Substitutions in a nanobody against a Duganella lactea antidote protein

The starting design was a 118-residue nanobody that the prediction could not place on its target with any confidence. That target was a putative addiction module antidote protein from Duganella lactea, possibly a single domain of it. All structures and effects on binding described here came from computer prediction, and none from experiment.

Target sequence: MPDYHPYDFAAALVDAASIKTFLSEALQPGDMRYFSAALTIVGRSKGITELAVKTALPHEQIAAALTAPDNLRSATTCAILQAIGLQLHPSSAS

Starting nanobody: QVQLVESGGGLVQAGGSLRLSCAASGSIFKEMPMGWYRQAPGKERELVAAIFGAPTHTYYADSVKGRFTISRDNAKNTVYLQMNSLKPEDTAVYYCAAEDLYYGTQYWGQGTQVTVSS

In silico complex, binder last:
């Protein structure tokens, strides 16, 4: 069996609040490829449990949508961002 | 290709302090998530502290909150772990890790031993 470490920093994302902070900071550079990669980390995190409650979506659907290559275009991703109070356009953030 | 080199480990009495350093070399993107894992004998490797893009965006395991501080010097491509009020339970090999979000590649150091005597 390969020597898999819990290799991702997704272990730090334990609830919706930590996810919001992480994604808010990942959005600051304005590089949407970076933000898409940050969504992938969220999709592997334990914090998905709280996101599933907030959106009334299945855990598996959330994980699949956030880890997909086109996660920025997913309706599920949009629902997640709305549920935690994030928007992809800085001019509409306030 | 990123290489990570840890330093600063050693033997210290309970209640003492150590500062670990992790120097990154090679191609590294700014604000790459970096952190420290530890593995005590007979236990699984656990995430101890992490630092993300913003210098204030950090994570600490409950067992080290208030005692350990992670920081990053991007000019030197170095991450530090200040370990205060050390306990025998902190005895472990400490590994530096980094993740390149664009490629999903993880990099690991060789580890540095921290031993806390009572």
């Amino acid at each position: 069996m390969p020597d898999y470490h819990p290799y991702d920093f997704a272990a730090a994302l334990v609830d919706a609040a930590s996810i919001k902070t992480f994604l808010s900071e990942a959005l600051q550079p304005g590089d949407m490829r970076y933000f898409s990669a940050a969504l992938t980390i969220v999709g592997r995190s334990k914090g998905i449990t709280e996101l599933a409650v907030k959106t009334a979506l299945p855990h598996e659907q959330i994980a699949a949508a956030l880890t997909a290559p086109d996660n920025l275009r997913s309706a599920t991703t949009c629902a997640i961002l709305q549920a935690i109070g994030l928007q992809l356009h800085p001019s509409s953030a306030s | 290709q990123v290489q990570l080199v840890e330093s600063g480990g050693g033997l210290v009495q309970a209640g003492g302090s150590l500062r670990l350093s992790c120097a990154a070399s090679g191609s590294i993107f700014k604000e790459m998530p970096m952190g420290w894992y530890r593995q005590a004998p007979g236990k699984e490797r656990e995430l101890v502290a992490a630092i993300f893009g913003a210098p204030t965006h950090t994570y600490y395991a409950d067992s080290v909150k208030g005692r350990f501080t992670i920081s990053r010097d991007n000019a030197k491509n170095t991450v530090y772990l200040q370990m205060n009020s050390l306990k025998p339970e902190d005895t472990a090999v400490y590994y530096c890790a980094a993740e390149d979000l664009y490629y999903g590649t993880q990099y690991w150091g060789q580890g540095t031993q921290v031993t806390v005597s009572s």

Residues are numbered sequentially along each chain, not by an antibody scheme. Every substitution was in the nanobody, and each step was compared with the baseline, the best design up to that point.

Step 1, T56D+Y102R in CDR2 and CDR3, was predicted to be neutral. The nanobody had no reliable placement before or after, so there were no contacts to interpret, and neither substitution was kept.

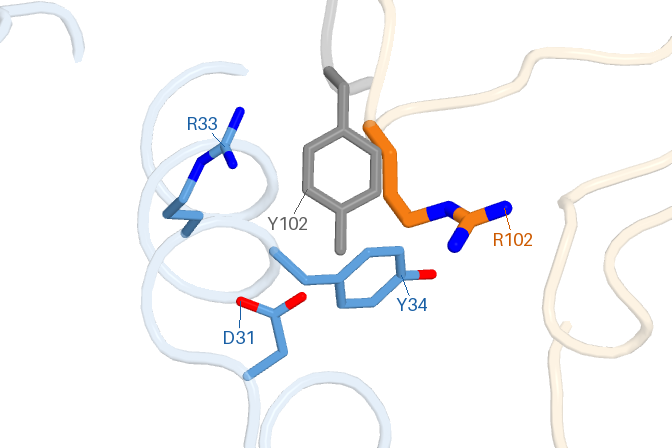
Y102R near target D31, R33 and Y34, with the old side chain in gray, the new one in orange and target residues in blue. Dashes in these pictures mark polar contacts in a single prediction; only those that persist from model to model count as bonds in the text.

Step 2, Q106M in CDR3, was predicted to stabilize the complex and became the baseline. The nanobody now took a defined position, with M106 lying against target Y7, D8 and F9. Exchanging a polar amide for a flexible, nonpolar side chain probably suited the aromatic rings of this target loop.

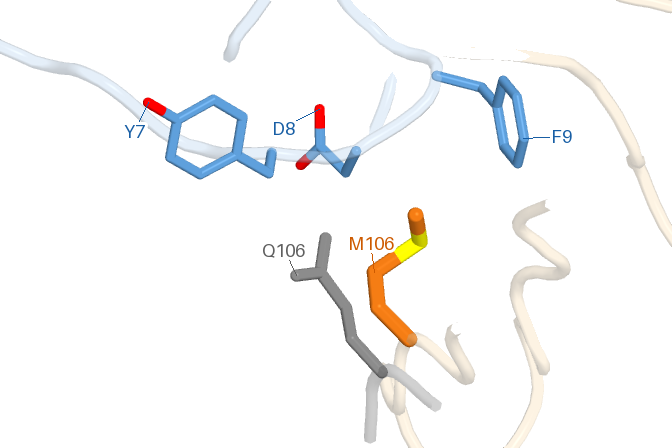
Q106M with target Y7, D8 and F9.

In step 3, G35L+H57L in CDR1 and CDR2 gave a poorer predicted binder. Nanobody G35 had just grazed target F9, while H57 had rested on target T21, F22 and E25 and hydrogen-bonded to E25. The variant could not be placed reliably. Leucine adds bulk at 35 and cannot make that hydrogen bond at 57, so either change could have been responsible.

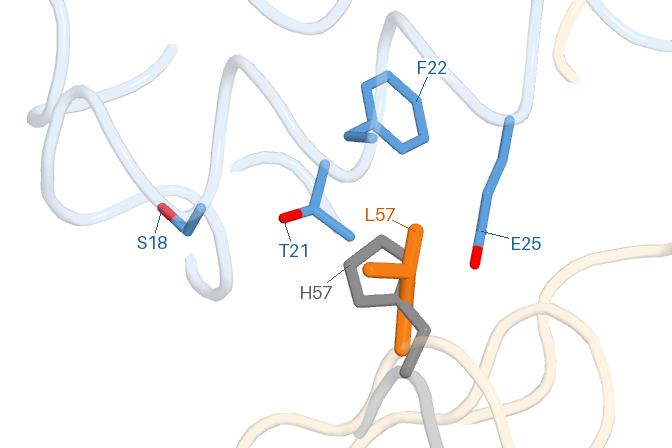
H57L, laid onto the earlier design's pose, with target S18, T21, F22 and E25.

With G53D+Y59L, both in CDR2, the modelled interface deteriorated sharply in step 4. The backbone of nanobody G53 had hydrogen-bonded to target E25, and Y59 had covered target A12; afterwards no dependable pose remained. An aspartate beside E25 might be repelled, and leucine offers less surface than tyrosine, but the pair left these explanations unresolved.

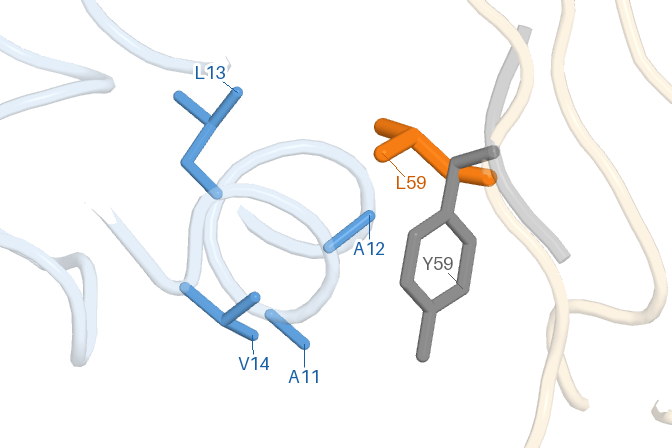
Y59L with target A11, A12, L13 and V14.

Step 5, P33I in CDR1, came out far behind in the prediction. The proline had sat against target F9, and with isoleucine the placement became uncertain. Since both are nonpolar, the compact ring or its restraint on the backbone probably mattered more than hydrophobicity.

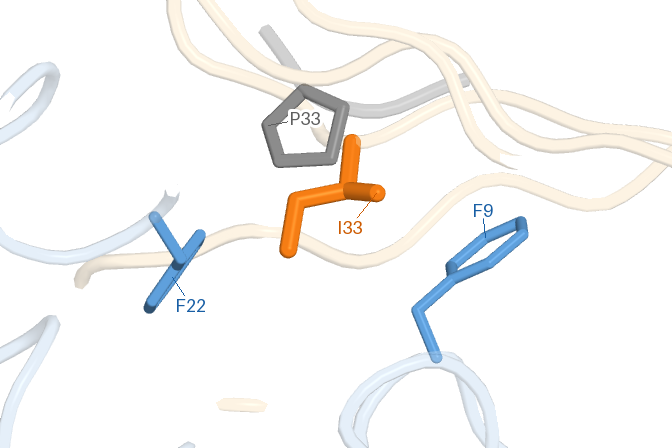
P33I with target F9 and F22.

E31G in CDR1, step 6, left the prediction essentially unchanged and was not kept. Glutamate and glycine alike only brushed target Y34, suggesting that this side chain contributed little in that baseline.

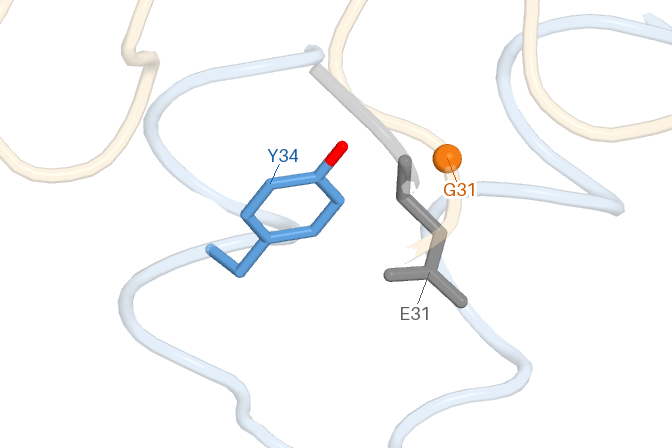
E31G with target Y34.

In step 7, E99N+G104R in CDR3 improved the modelled interface, and both were carried forward. Nanobody E99 had leaned on target F9, hydrogen-bonded to its backbone and formed a salt bridge with target R44, but it also lay near the like charge of target D8. N99 kept only the packing on F9. R104 reached target A37, where glycine had made no consistent contact. Elsewhere, nanobody E31 gained contact with target P29 and a backbone hydrogen bond to Y34, and framework Y37 met target F9. Relief of repulsion and the longer reach at 104 may both have helped; their shares could not be separated here.

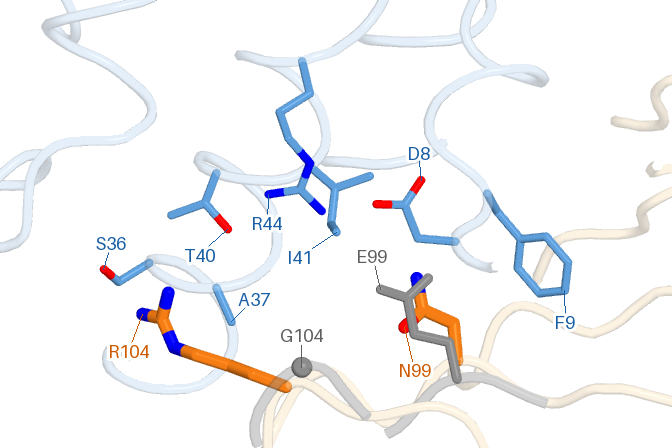
E99N+G104R with target D8, F9, S36, A37, T40, I41 and R44.

Step 8, Y59L+Y102S in CDR2 and CDR3, was predicted to destabilize the complex severely. Nanobody Y59 had lain over target A12 and V14, and Y102 against target R33 and Y34. Replacing both removed broad aromatic surfaces from separate parts of the interface, which may explain why no clear pose survived.

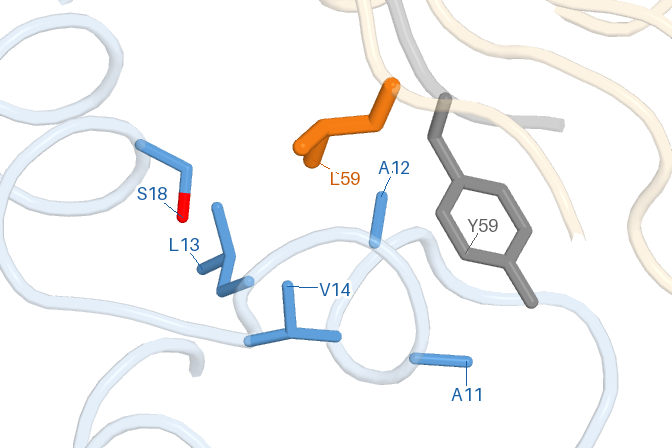
Y59L with target A11, A12, L13, V14 and S18.

Step 9 applied G53D+Y59L to the newer baseline and again gave a much poorer predicted binder. The G53 backbone bond to target E25 and the Y59 contacts with target A12 and V14 gave way to an uncertain placement. The changes made in CDR3 had evidently not made this pair tolerable.

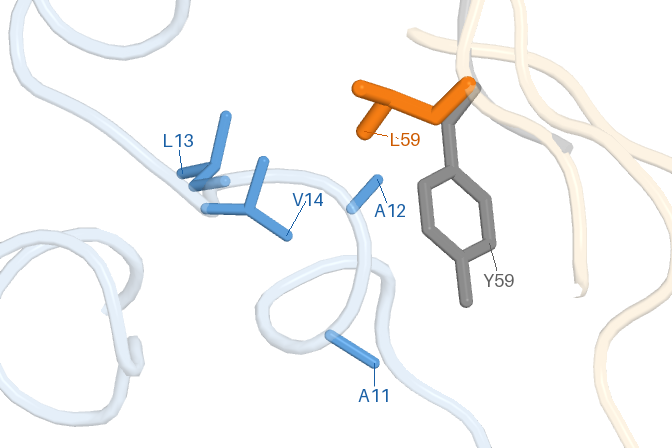
Y59L, laid onto the earlier design's pose, with target A11, A12, L13 and V14.

F52Y in CDR2, step 10, was predicted to be strongly deleterious. The phenylalanine had nestled against target A12 and F22, whereas the tyrosine variant had no trustworthy pose. The only addition was a hydroxyl, so this nonpolar site probably had neither room nor a partner for it.

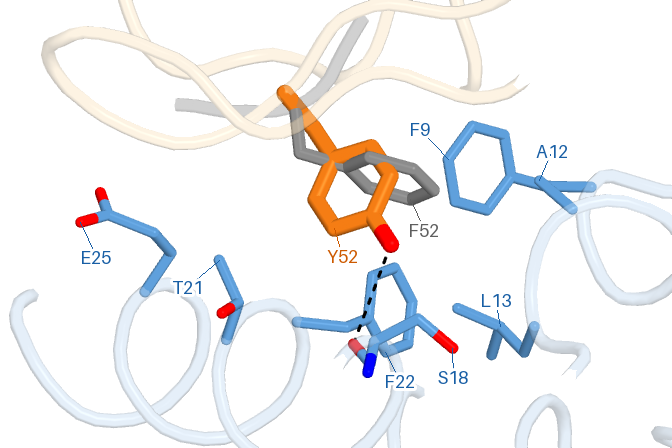
F52Y with target F9, A12, L13, S18, T21, F22 and E25.

Step 11, F52H, came out behind in the prediction. Histidine stayed against target F22 and touched F9 and T21, but left A12. Nanobody Y37 traded its F9 contact for a hydrogen bond to the backbone of target Y7, and nanobody E31 lost its links to target P29 and Y34. The smaller, more polar ring seemed to fit while filling the site less well.

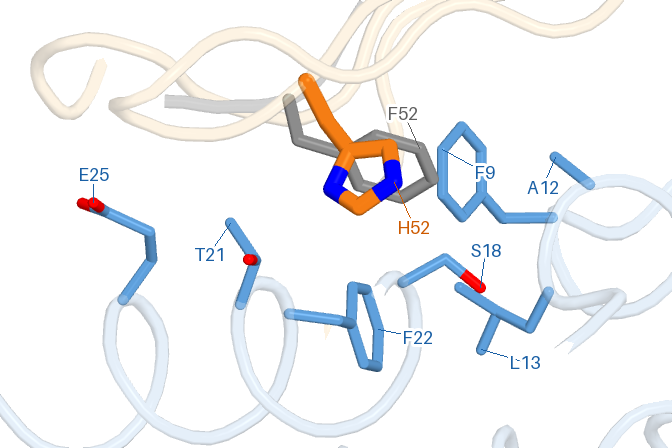
F52H with target F9, A12, L13, S18, T21, F22 and E25.

The modelled interface deteriorated with G35Q in CDR1, step 12. Glutamine made fuller contact with target F9 than glycine had, but nanobody Y37 and M106 both lost theirs, and E31 parted from target P29. A side chain at 35 apparently intruded on the space that let F9 settle among its other partners.

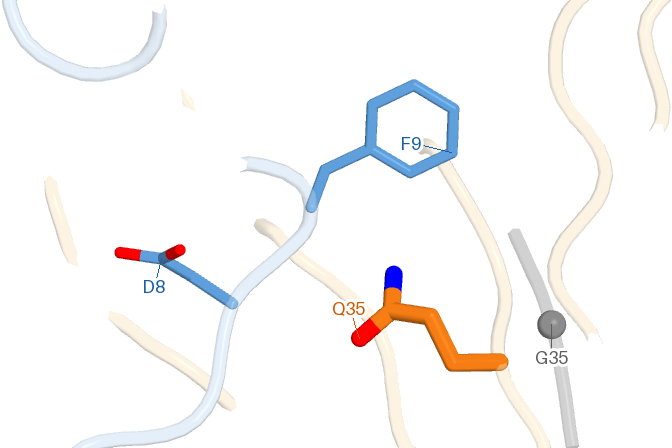
G35Q with target D8 and F9.

Step 13, Y102S alone, gave a poorer predicted binder. Where tyrosine had rested on target R33 and Y34, the short serine hardly reached Y34. Nanobody E31 lost its contacts with target P29 and Y34, although Y37 gained a hydrogen bond to the backbone of target Y7. The large ring probably steadied this edge of the interface. The loss was milder than in step 8, implying that Y59L had added to the damage there.

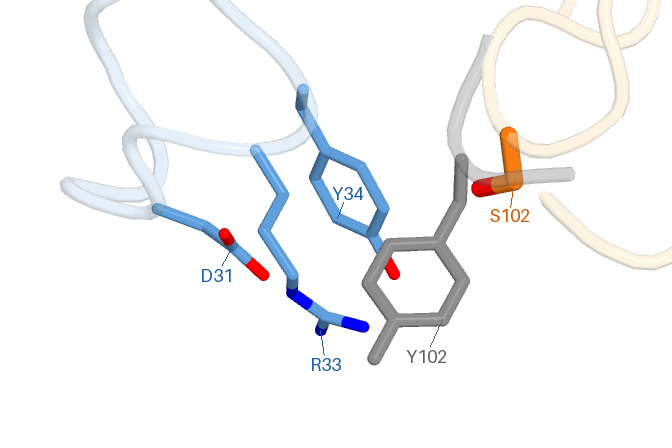
Y102S with target D31, R33 and Y34.

P33R in CDR1, step 14, was predicted to destabilize the complex. Arginine retained the contact with target F9 and extended to F22, yet nanobody E31 lost its hold on target P29 and Y34, and G53 lost its backbone bond to target E25. Together with P33I, this suggested that proline supported a local shape on which nearby contacts depended.

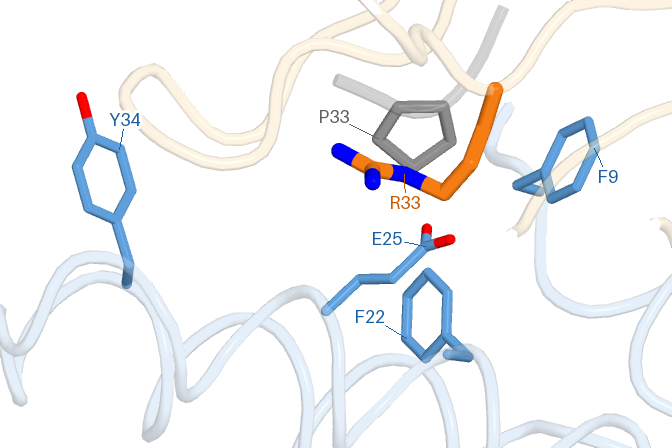
P33R with target F9, F22, E25 and Y34.

In step 15, G35I+F52L in CDR1 and CDR2 fell far behind in the prediction. The light touch of G35 on target F9 and the seating of F52 on target A12 and F22 were replaced by an unresolved pose. Crowding at 35 and loss of the ring at 52 were both plausible causes.

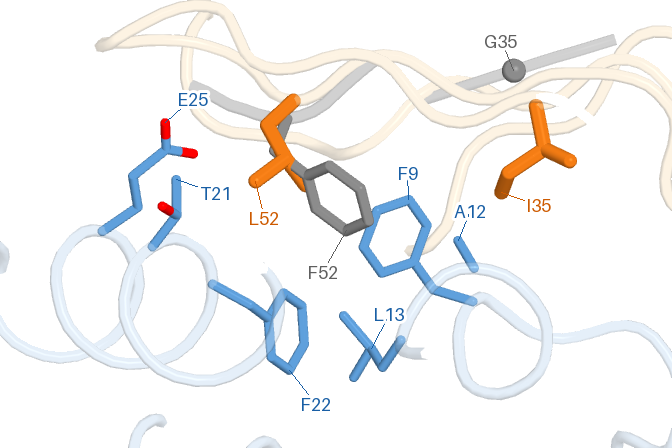
F52L+G35I with target F9, A12, L13, T21, F22 and E25.

Step 16, R104V in CDR3, was predicted to be deleterious. Arginine had lain on target A37, while valine made no lasting contact with the target. Nanobody H57 picked up target S18, but E31 lost target P29. Valine was probably too short to reach the helix, which supported a contribution from R104 in step 7.

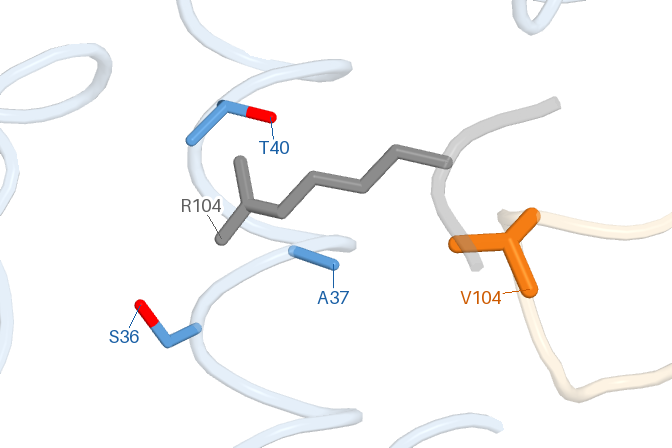
R104V with target S36, A37 and T40.

G35M+A50Y in CDR1 and CDR2, step 17, yielded a far poorer predicted binder. Nanobody G35 and A50 had both bordered target F9, and with larger residues there the nanobody had no settled position. The space around that ring was probably overfilled, though neither substitution could be blamed individually.

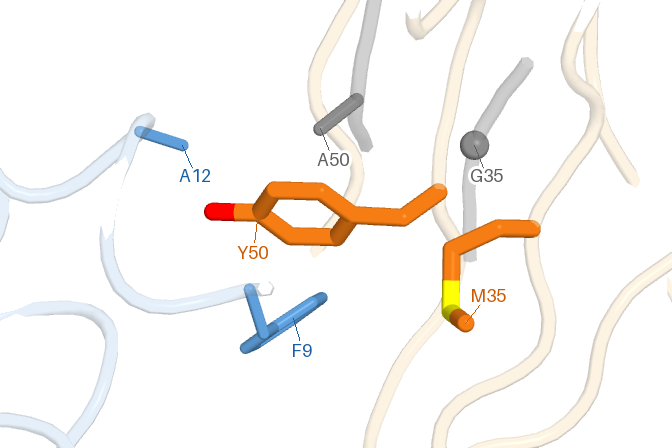
A50Y+G35M with target F9 and A12.

In step 18, G35V+N99S in CDR1 and CDR3 was predicted to destabilize the complex greatly. G35 had skimmed target F9 and N99 had pressed against it, but the variant could not be positioned with confidence. The result matched the other replacements of G35, although shortening residue 99 may also have contributed.

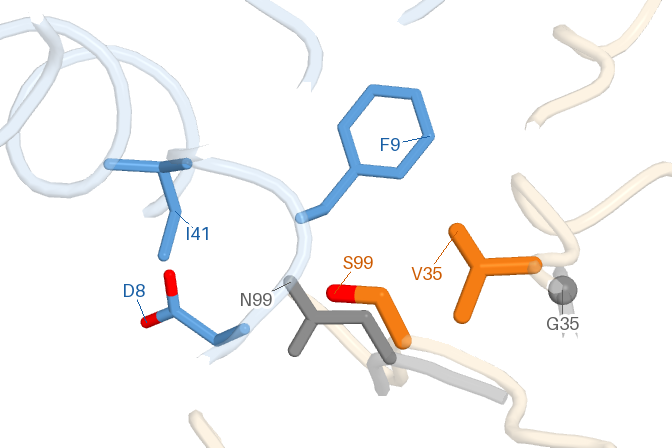
N99S+G35V with target D8, F9 and I41.

Step 19, G53L in CDR2, came out far ahead in the prediction and became the baseline. Leucine preserved the backbone hydrogen bond to target E25 and added side-chain contact with that residue. Across the interface, nanobody N99 gained a hydrogen bond to the backbone of target Y7 and contact with D8, and M106 reached target P6. Framework Y37 and R45 released target Y7, and Y37 lost a hydrogen bond to the backbone of target D8. Leucine probably covered the nonpolar stem of E25 without the repulsion aspartate might bring, though the distant rearrangement may also have contributed.

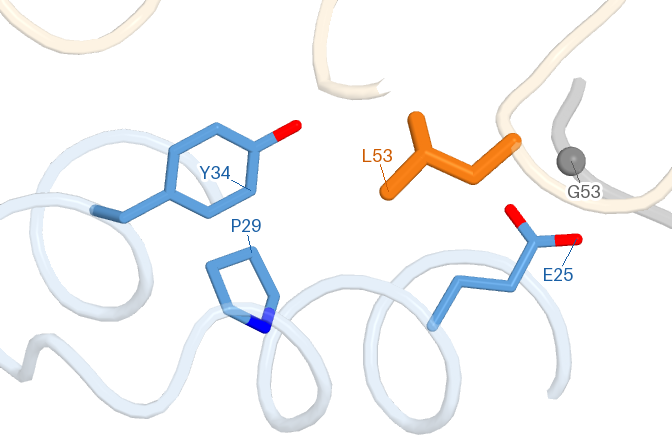
G53L with target E25, P29 and Y34.

The best design overall carried G53L+E99N+G104R+Q106M. It was a far better predicted binder than the start, and its interface was modelled with confidence.

Final nanobody: QVQLVESGGGLVQAGGSLRLSCAASGSIFKEMPMGWYRQAPGKERELVAAIFLAPTHTYYADSVKGRFTISRDNAKNTVYLQMNSLKPEDTAVYYCAANDLYYRTMYWGQGTQVTVSS

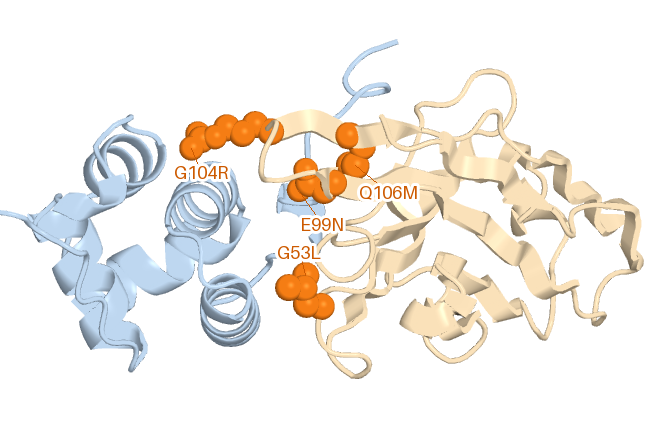
The whole final complex, with the target in pale blue, the nanobody in pale orange and the side chains that differ from the start as orange spheres.

The predictions favored a binder built around target F9 and the loop leading into it. In the best design, nanobody P33, Y37, L47, A50, F52, N99 and M106 surrounded that ring. The preferred residues were proline at 33, glycine at 35 to leave room, and methionine at 106 along target P6 to F9. Uncharged asparagine at 99 suited the vicinity of target D8, although it was never introduced alone.

On the target's A12, F22 and E25 surface, the predictions favored phenylalanine at nanobody 52 and leucine at 53, with the backbone of 53 and 54 hydrogen-bonding to E25. Nanobody H57 also bonded to E25 and Y59 covered A12; both appeared worth keeping, on evidence from paired substitutions. At the helix bearing target Y34 and A37, the favored residues were tyrosine at nanobody 102 and the long arginine at 104, which finally also hydrogen-bonded to target S36. Nanobody L101 lay against target Y34, A37, A38 and I41 but was never varied.

The predictions argued against a side chain at nanobody 35, replacing the proline at 33, a more polar ring at 52, and short residues at 102 or 104. Less directly, they disfavored acidic residues facing target D8 or E25. Added contact at one position was predicted to be a poor trade when it displaced the contacts around it.